The starting design was a 92-residue minibinder that lay against its target, a DinB family protein, with an acidic loop and two helices.

Target: MTASTVGSDFQYLFDRDLGRLAEELEAYPDDAEIWRVAGSIKNSAGTLALHMVGNLMHFVGAVLGETGYVRDREAEFGDRDVPRAELLRRIGECRAVLADVLPALSDTAFREDFPGKLPAQLEGATTHRFLLHLSGHFTWHLGQVDYHRRLLVEG

Starting binder: QEESYDDYYDDYDEDDQEFTADQIRGGIRRLRRRAADSSEESRWSARSQARSMLRVVRRYAARLASSGESSEELDEAYAELAAALDEYQRRR

Folding the sequences together gives this model.
């Protein structure tokens, strides 16, 4: 199967952003601060990191790459106090999965409908369109992590 | 859930996940490969993910049982998962 420029571009972007997430988590003064919530926010940076990784491990890993990953979305939002080292390990695992799966997808695979269940408003989306959605989704939450650190911990 | 605050349209409907027996067995193989790594960090990670996997698959199995649609093949795969997790938890 000939590697796709589109797949390599998505892998580059997700890898950059996963690396940025790791850097954000490293910048917290201690593990407990990753899990703080305040005001009207409901999701700490720890919760967001679990969700961001679980999302990609499911849609790219399990669905596109058939890795055997079984997502537990309830745990993404319910687990607390996962050690920073474990969050970083999961980020690294996610980067490896994306590097394996995305460049190997053919151009035809990107033009076809995504081969798994999608949120209702994305029903029928091509794999290409859905991965654009996932990139925006990841960046959206990464911004929330950055603001969480700056406002709740450094501020 | 009322306490969850995921307000972006990403994957909120994933609670309706379905599994084939092959997918469950693939998940077991993935967990066993991770458990074979002797590092404490890998074992902790494998335990955490194993608990999540059992919970999600059990929810699906319960849904099938309540609708009368369970199958022998799925029941066997679920039993294999439960046994693998119990063995793994006993290893510390």
């Amino acid at each position: 199967m000939t590697a796709s420029t589109v797949g390599s571009d998505f892998q580059y972007l997700f890898d950059r952003d996963l690396g940025r997430l790791a850097e954000e988590l490293e910048a917290y003064p201690d593990d407990a601060e990753i899990w703080r919530v305040a005001g009207s926010i409901k999701n700490s940076a720890g919760t967001l990191a679990l969700h961001m990784v679980g999302n990609l491990m499911h849609f790219v890993g399990a669905v596109l790459g058939e890795t055997g990953y079984v997502r537990d979305r309830e745990a993404e939002f319910g687990d607390r106090d996962v050690p920073r080292a474990e969050l970083l390990r999961r980020i690294g695992e996610c980067r490896a999965v994306l590097a394996d799966v995305l460049p190997a997808l053919s151009d035809t695979a990107f033009r076809e409908d995504f081969p798994g269940k999608l949120p209702a408003q994305l029903e029928g989306a091509t794999t290409h369109r859905f991965l654009l959605h996932l990139s925006g989704h990841f960046t959206w939450h990464l911004g929330q992590v950055d603001y969480h650190r700056r406002l709740l911990v450094e501020g | 859930q009322e306490e969850s605050y995921d307000d972006y349209y990403d994957d909120y409907d994933e609670d309706d996940q379905e599994f084939t027996a092959d997918q469950i067995r693939g998940g077991i193989r993935r967990l066993r490969r991770r458990a074979a790594d002797s590092s404490e960090e890998s074992r902790w990670s494998a335990r955490s993910q194993a608990r999540s996997m059992l919970r999600v698959v059990r929810r699906y199995a319960a849904r099938l049982a309540s609708s009368g649609e369970s199958s022998e093949e799925l029941d066997e795969a679920y039993a294999e998962l439960a046994a693998a997790l119990d063995e793994y938890q006993r290893r510390r």

Every structure and effect on binding described here was computed by a prediction model, not measured.

The binder's loop met target Arg71, Arg73 and Lys117, while its first helix reached target Tyr69 and Glu93. Binder Phe19, Met53 and Val56 gathered around target Val70, and the second helix also engaged target Asp72, Glu74 and Glu86. This design was the first baseline.

Our model estimated that Arg55Tyr diminished binding. The arginine, on the second helix, had formed salt bridges with target Asp72 and Glu74, and the mutant could not be placed reliably. A neutral ring was probably a poor partner for that acidic patch.

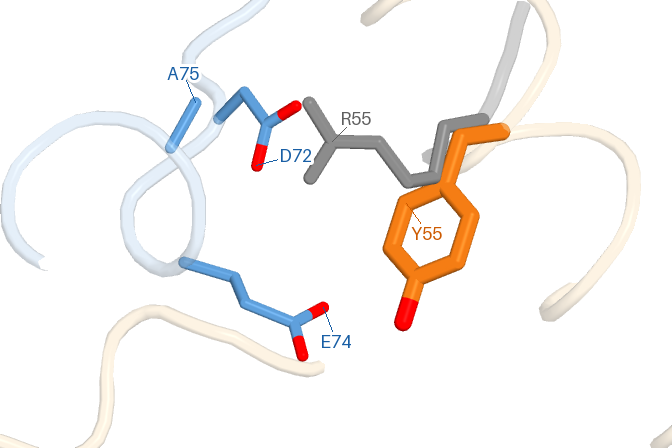
Arg55Tyr laid onto the earlier pose near target Asp72 and Glu74, with the old side chain gray, the new orange and target residues blue. Dashes in these pictures mark polar contacts in a single prediction; some don't hold up in repeat predictions, and the text doesn't count them.

Tyr12Asp left predicted affinity essentially flat. This loop position traded its contact with target Arg73 for one with Pro119, while binder Asp13 picked up a salt bridge to Arg73, perhaps compensating. The baseline stayed.

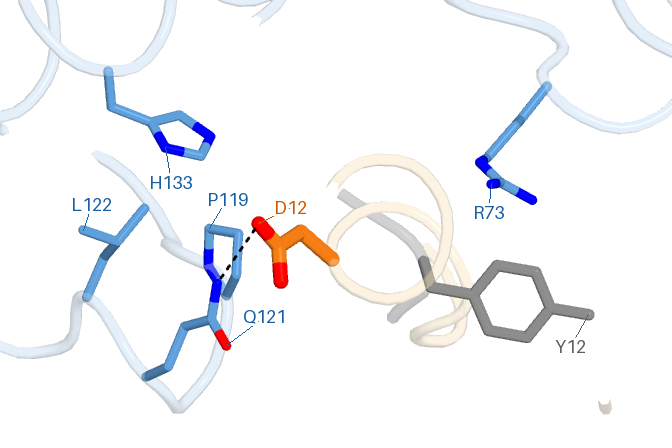
Tyr12Asp with target Arg73 and Pro119.

With Asp11Glu, modelled binding held steady. The loop aspartate had only grazed target Asn55, Phe59 and Pro119, and the longer glutamate found no lasting partner. It was not kept.

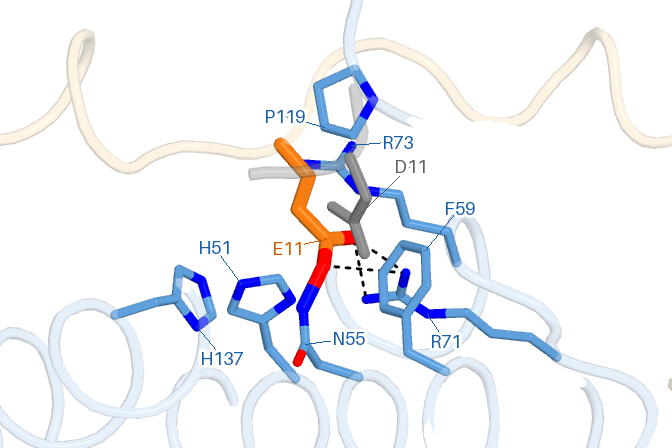
Asp11Glu with target Asn55, Phe59 and Pro119.

The predicted outcome of Gly26Thr with Ser42Ala was a large gain in binding. In the first helix, threonine rested against target Gly68, which glycine had hardly reached and binder Arg30 now left. In the second, alanine brushed target Arg89 where serine had no regular contact. Binder Tyr8 and Glu14 also gained contacts with target Gln121 and Arg73, respectively. A snugger fit and better helix formers may both have helped, but neither mutation was tested alone. This became the baseline.

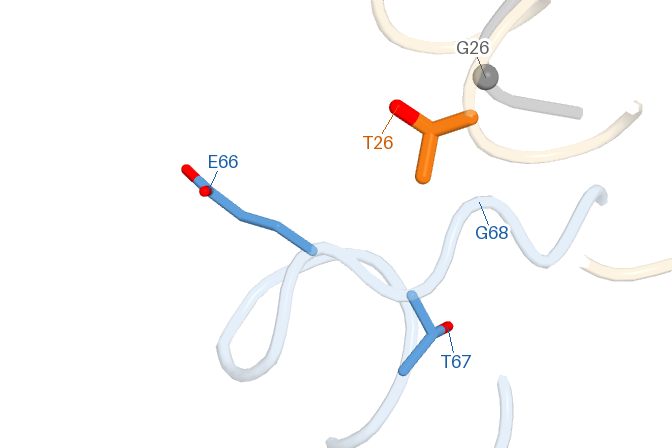
Gly26Thr with target Glu66, Thr67 and Gly68.

The model estimated that Phe19Gln sharply weakened binding. The loop phenylalanine had lain against target Val70, and the mutant had no dependable pose. A polar amide presumably could not replace the ring in that hydrophobic cluster.

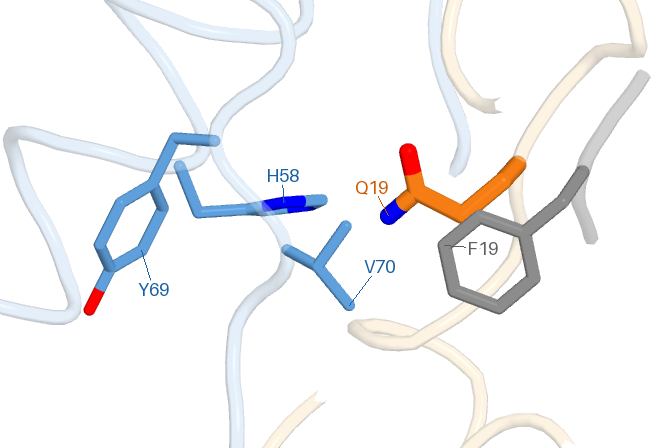
Phe19Gln with target His58, Tyr69 and Val70.

Asp10Met with Ser45Asn sent predicted affinity down. The loop aspartate had touched target His51, hydrogen-bonded to Asn55 and formed salt bridges with Arg71 and Arg73; methionine contacted His137 instead. On the second helix, asparagine still touched target Glu86 and Arg89 but exchanged serine's hydrogen bonds to them for one to Arg90. Either disrupted polar network could explain the loss.

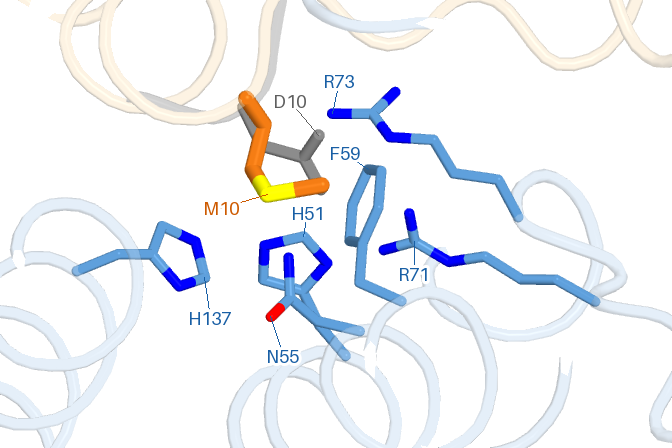
Asp10Met with target Asn55, Arg71, Arg73 and His137.

With Gln17Trp and Arg30Lys, modelled binding deteriorated greatly, and the binder's placement became uncertain. The loop glutamine had hydrogen-bonded to the backbone of target Arg71, while the arginine had leaned on target Tyr69 and paired with Glu93. Tryptophan's bulk or lysine's shorter reach might have been responsible.

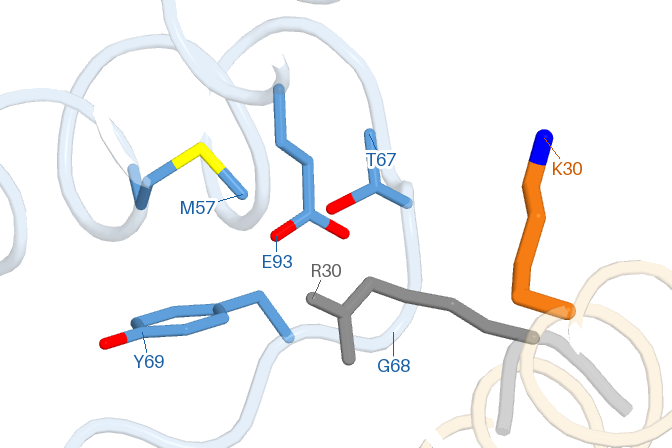
Arg30Lys with target Tyr69 and Glu93.

The computed outcome of Tyr8Leu with Gln17Asp was a loss of binding. Leucine preserved the loop's backbone hydrogen bond to target Gln121, which needs no particular side chain. The shorter aspartate lost glutamine's bond to target Arg71, making it the likelier, though unproven, cause.

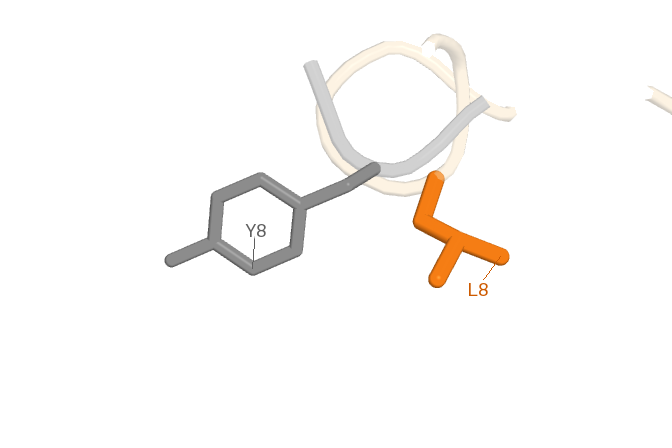
Tyr8Leu, with no target residue close enough to draw.

Our model estimated that Ser48Arg boosted binding. Serine, on the second helix, had just skimmed target Arg90, whereas arginine reached Asp79 and Asp81 and formed salt bridges. Its length and charge apparently suited this acidic loop. Binder Trp44 also gained contact with target Pro83, and the mutant became the baseline.

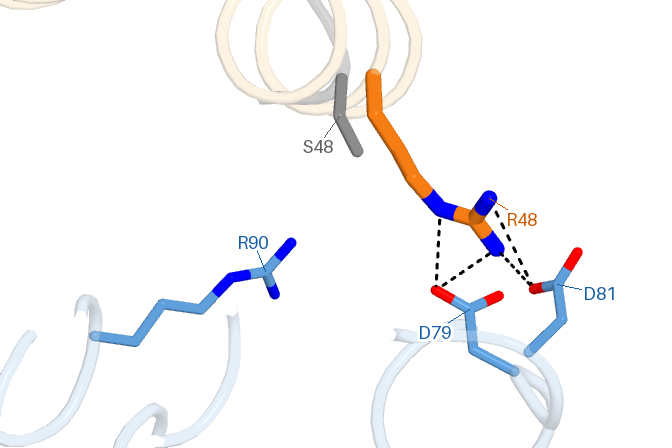
Ser48Arg with target Asp79, Asp81 and Arg90.

Arg30Ile with Val56Glu drove predicted affinity far down and left no trustworthy pose. Isoleucine could not reproduce arginine's salt bridge to target Glu93. On the second helix, glutamate put a negative charge where valine had nestled against target Val70 and Asp72. Either seemed a plausible cause.

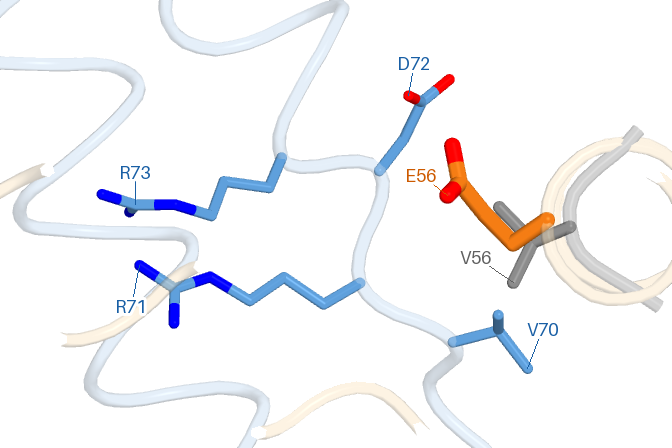
Val56Glu with target Val70 and Asp72.

With Asp11Ala and Gln17Glu, modelled binding fell far below the baseline. Asp11 had by now paired with target Arg73 and touched Pro119, whereas alanine only brushed Pro119 and Gln121. Glutamate lost the bond to the backbone of target Arg71 and merely grazed His58. Unlike glutamine, it cannot ordinarily donate a side-chain hydrogen bond, which may have mattered, although the loop's contacts shifted more widely too.

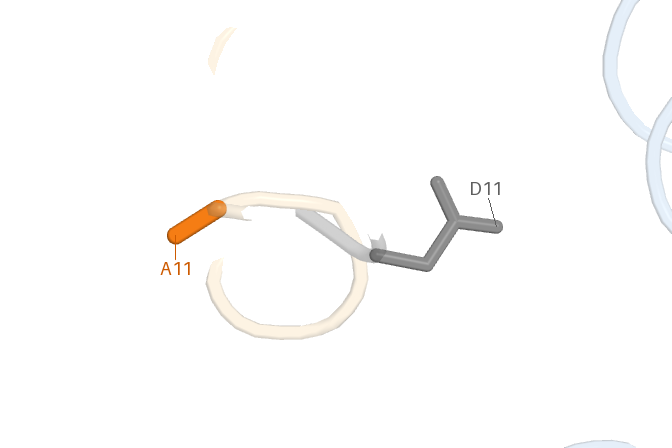
Asp11Ala, with the old binder laid onto the new pose and no target residue close enough to draw.

The predicted outcome of Trp44Tyr was weaker binding. Both rings, on the second helix, sat against target Pro83 and Glu86, so the local contacts explained little. Nearby, binder Arg48 lost its salt bridge to target Asp81 and approached Arg90, while binder Arg34 switched from target Glu86 to Glu93.

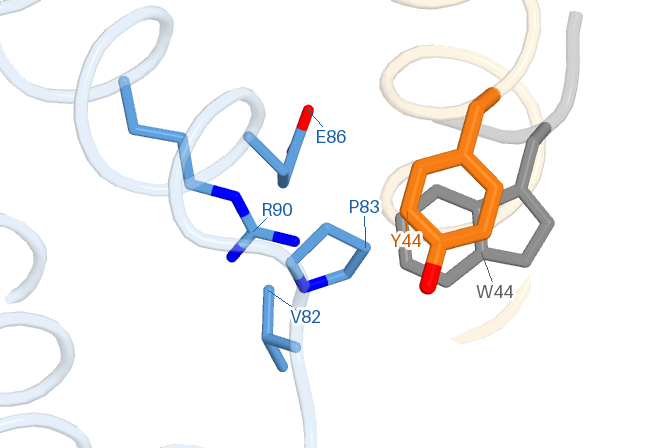
Trp44Tyr with target Pro83 and Glu86.

The model estimated that Arg30Leu with Trp44Asp reduced binding. Leucine gave up the contact with target Tyr69 and the salt bridge to Glu93, only skimming Thr67 and Glu93. Aspartate lost tryptophan's hold on target Pro83 and Glu86, and binder Arg48 parted from target Asp79. The two mutations' effects could not be separated.

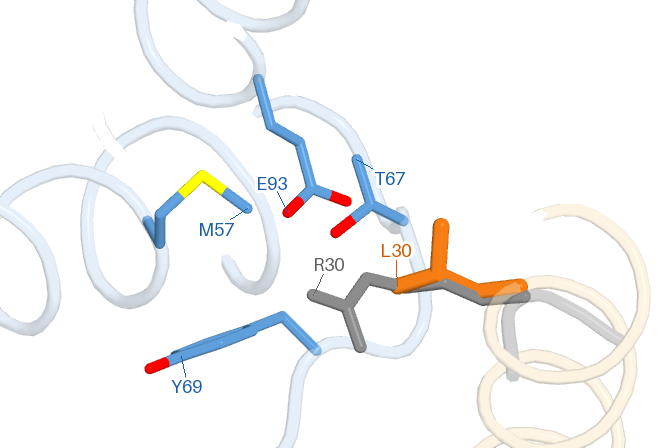
Arg30Leu with target Thr67, Tyr69 and Glu93.

Arg34Ile moved predicted affinity up. This first-helix arginine had paired with target Glu86 but also pressed against the like-charged Arg89. Isoleucine only lightly touched target Arg89 and Glu93, so relief of repulsion may have outweighed the lost salt bridge. The mutant became the baseline.

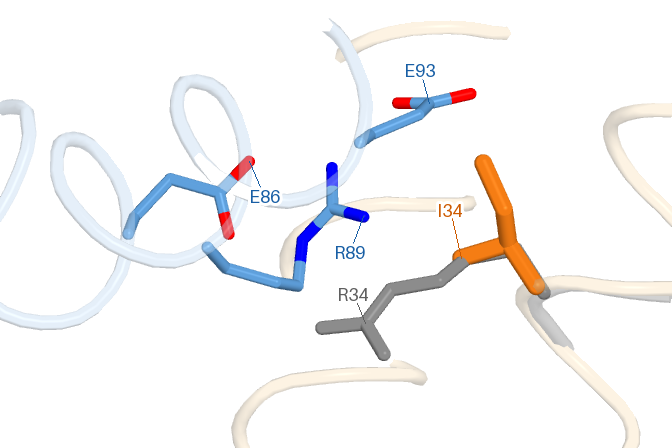
Arg34Ile with target Glu86, Arg89 and Glu93.

With Asp11Gly and Trp44Tyr, modelled binding improved over the baseline. Asp11 had no stable contact in that baseline, and glycine grazed target Phe59 and Pro119. Tyrosine kept tryptophan's contacts with target Pro83 and Glu86, though not Val82. Binder Asp10 regained target His51, Asn55 and Arg71, even as binder Gln17 lost its bond to Arg71 and binder Arg55 its bridge to target Glu74. Glycine's flexibility may have let the loop settle, but tyrosine's earlier loss came in a different background, so the credit remained uncertain. Both were carried forward.

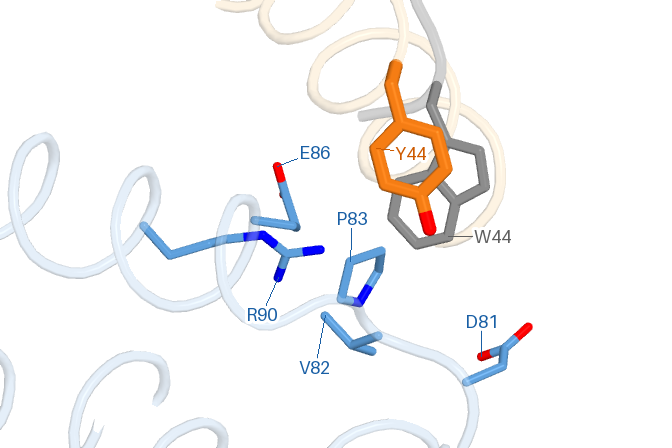
Trp44Tyr with target Val82, Pro83 and Glu86.

The computed outcome of Asp6Ser with Tyr44Glu was no real change in binding. Serine lost the loop aspartate's faint contact with target His137, and glutamate lost the ring's contacts with Pro83 and Glu86. Binder Arg48 traded its bridge to target Asp79 for a backbone bond to Asp81 and left Arg90, while binder Tyr8 met target His141. These shifts may have balanced out, and the baseline stood.

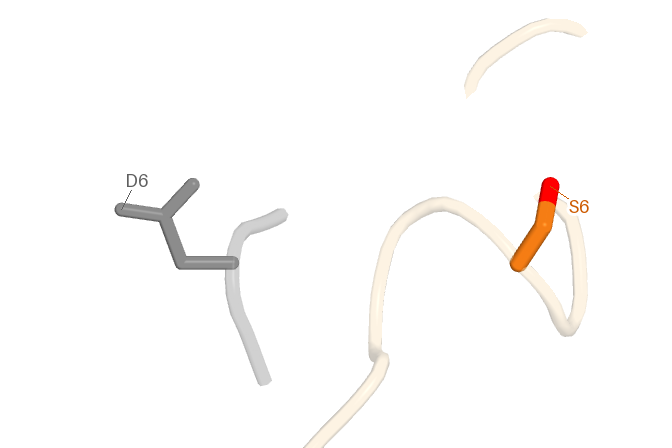
Asp6Ser, with the old binder laid onto the new pose and no target residue close enough to draw.

The best design therefore carried Asp11Gly, Gly26Thr, Arg34Ile, Ser42Ala, Trp44Tyr and Ser48Arg. It had a confidently modelled interface and was predicted to bind far better than the start.

Final binder: QEESYDDYYDGYDEDDQEFTADQIRTGIRRLRRIAADSSEEARYSARRQARSMLRVVRRYAARLASSGESSEELDEAYAELAAALDEYQRRR

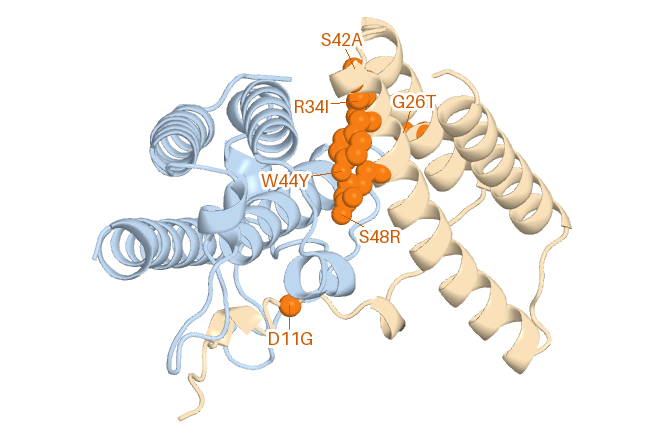
The final complex, with the target pale blue, the binder pale orange and side chains that differ from the start as orange spheres.

Overall, the predictions favored a hydrophobic center around target Val70, supplied by binder Phe19, Met53 and Val56, with complementary charges around it. In the binder, that meant Asp10 facing target Arg71 and Arg73, Arg55 facing Asp72, Arg48 reaching Asp79, and Arg30 spanning Tyr69 and Glu93. They also favored an uncharged residue at binder position 34, beside target Arg89, and, with the credit shared, Thr26 with Ala42 and Gly11 with Tyr44. A ring at position 44 appeared dispensable in at least one background.

The changes to avoid were a polar replacement for binder Phe19, loss of the charge on Arg55 and, on evidence from paired mutations only, an acid at position 56 or replacement of Asp10, Gln17, Arg30 or Ser45.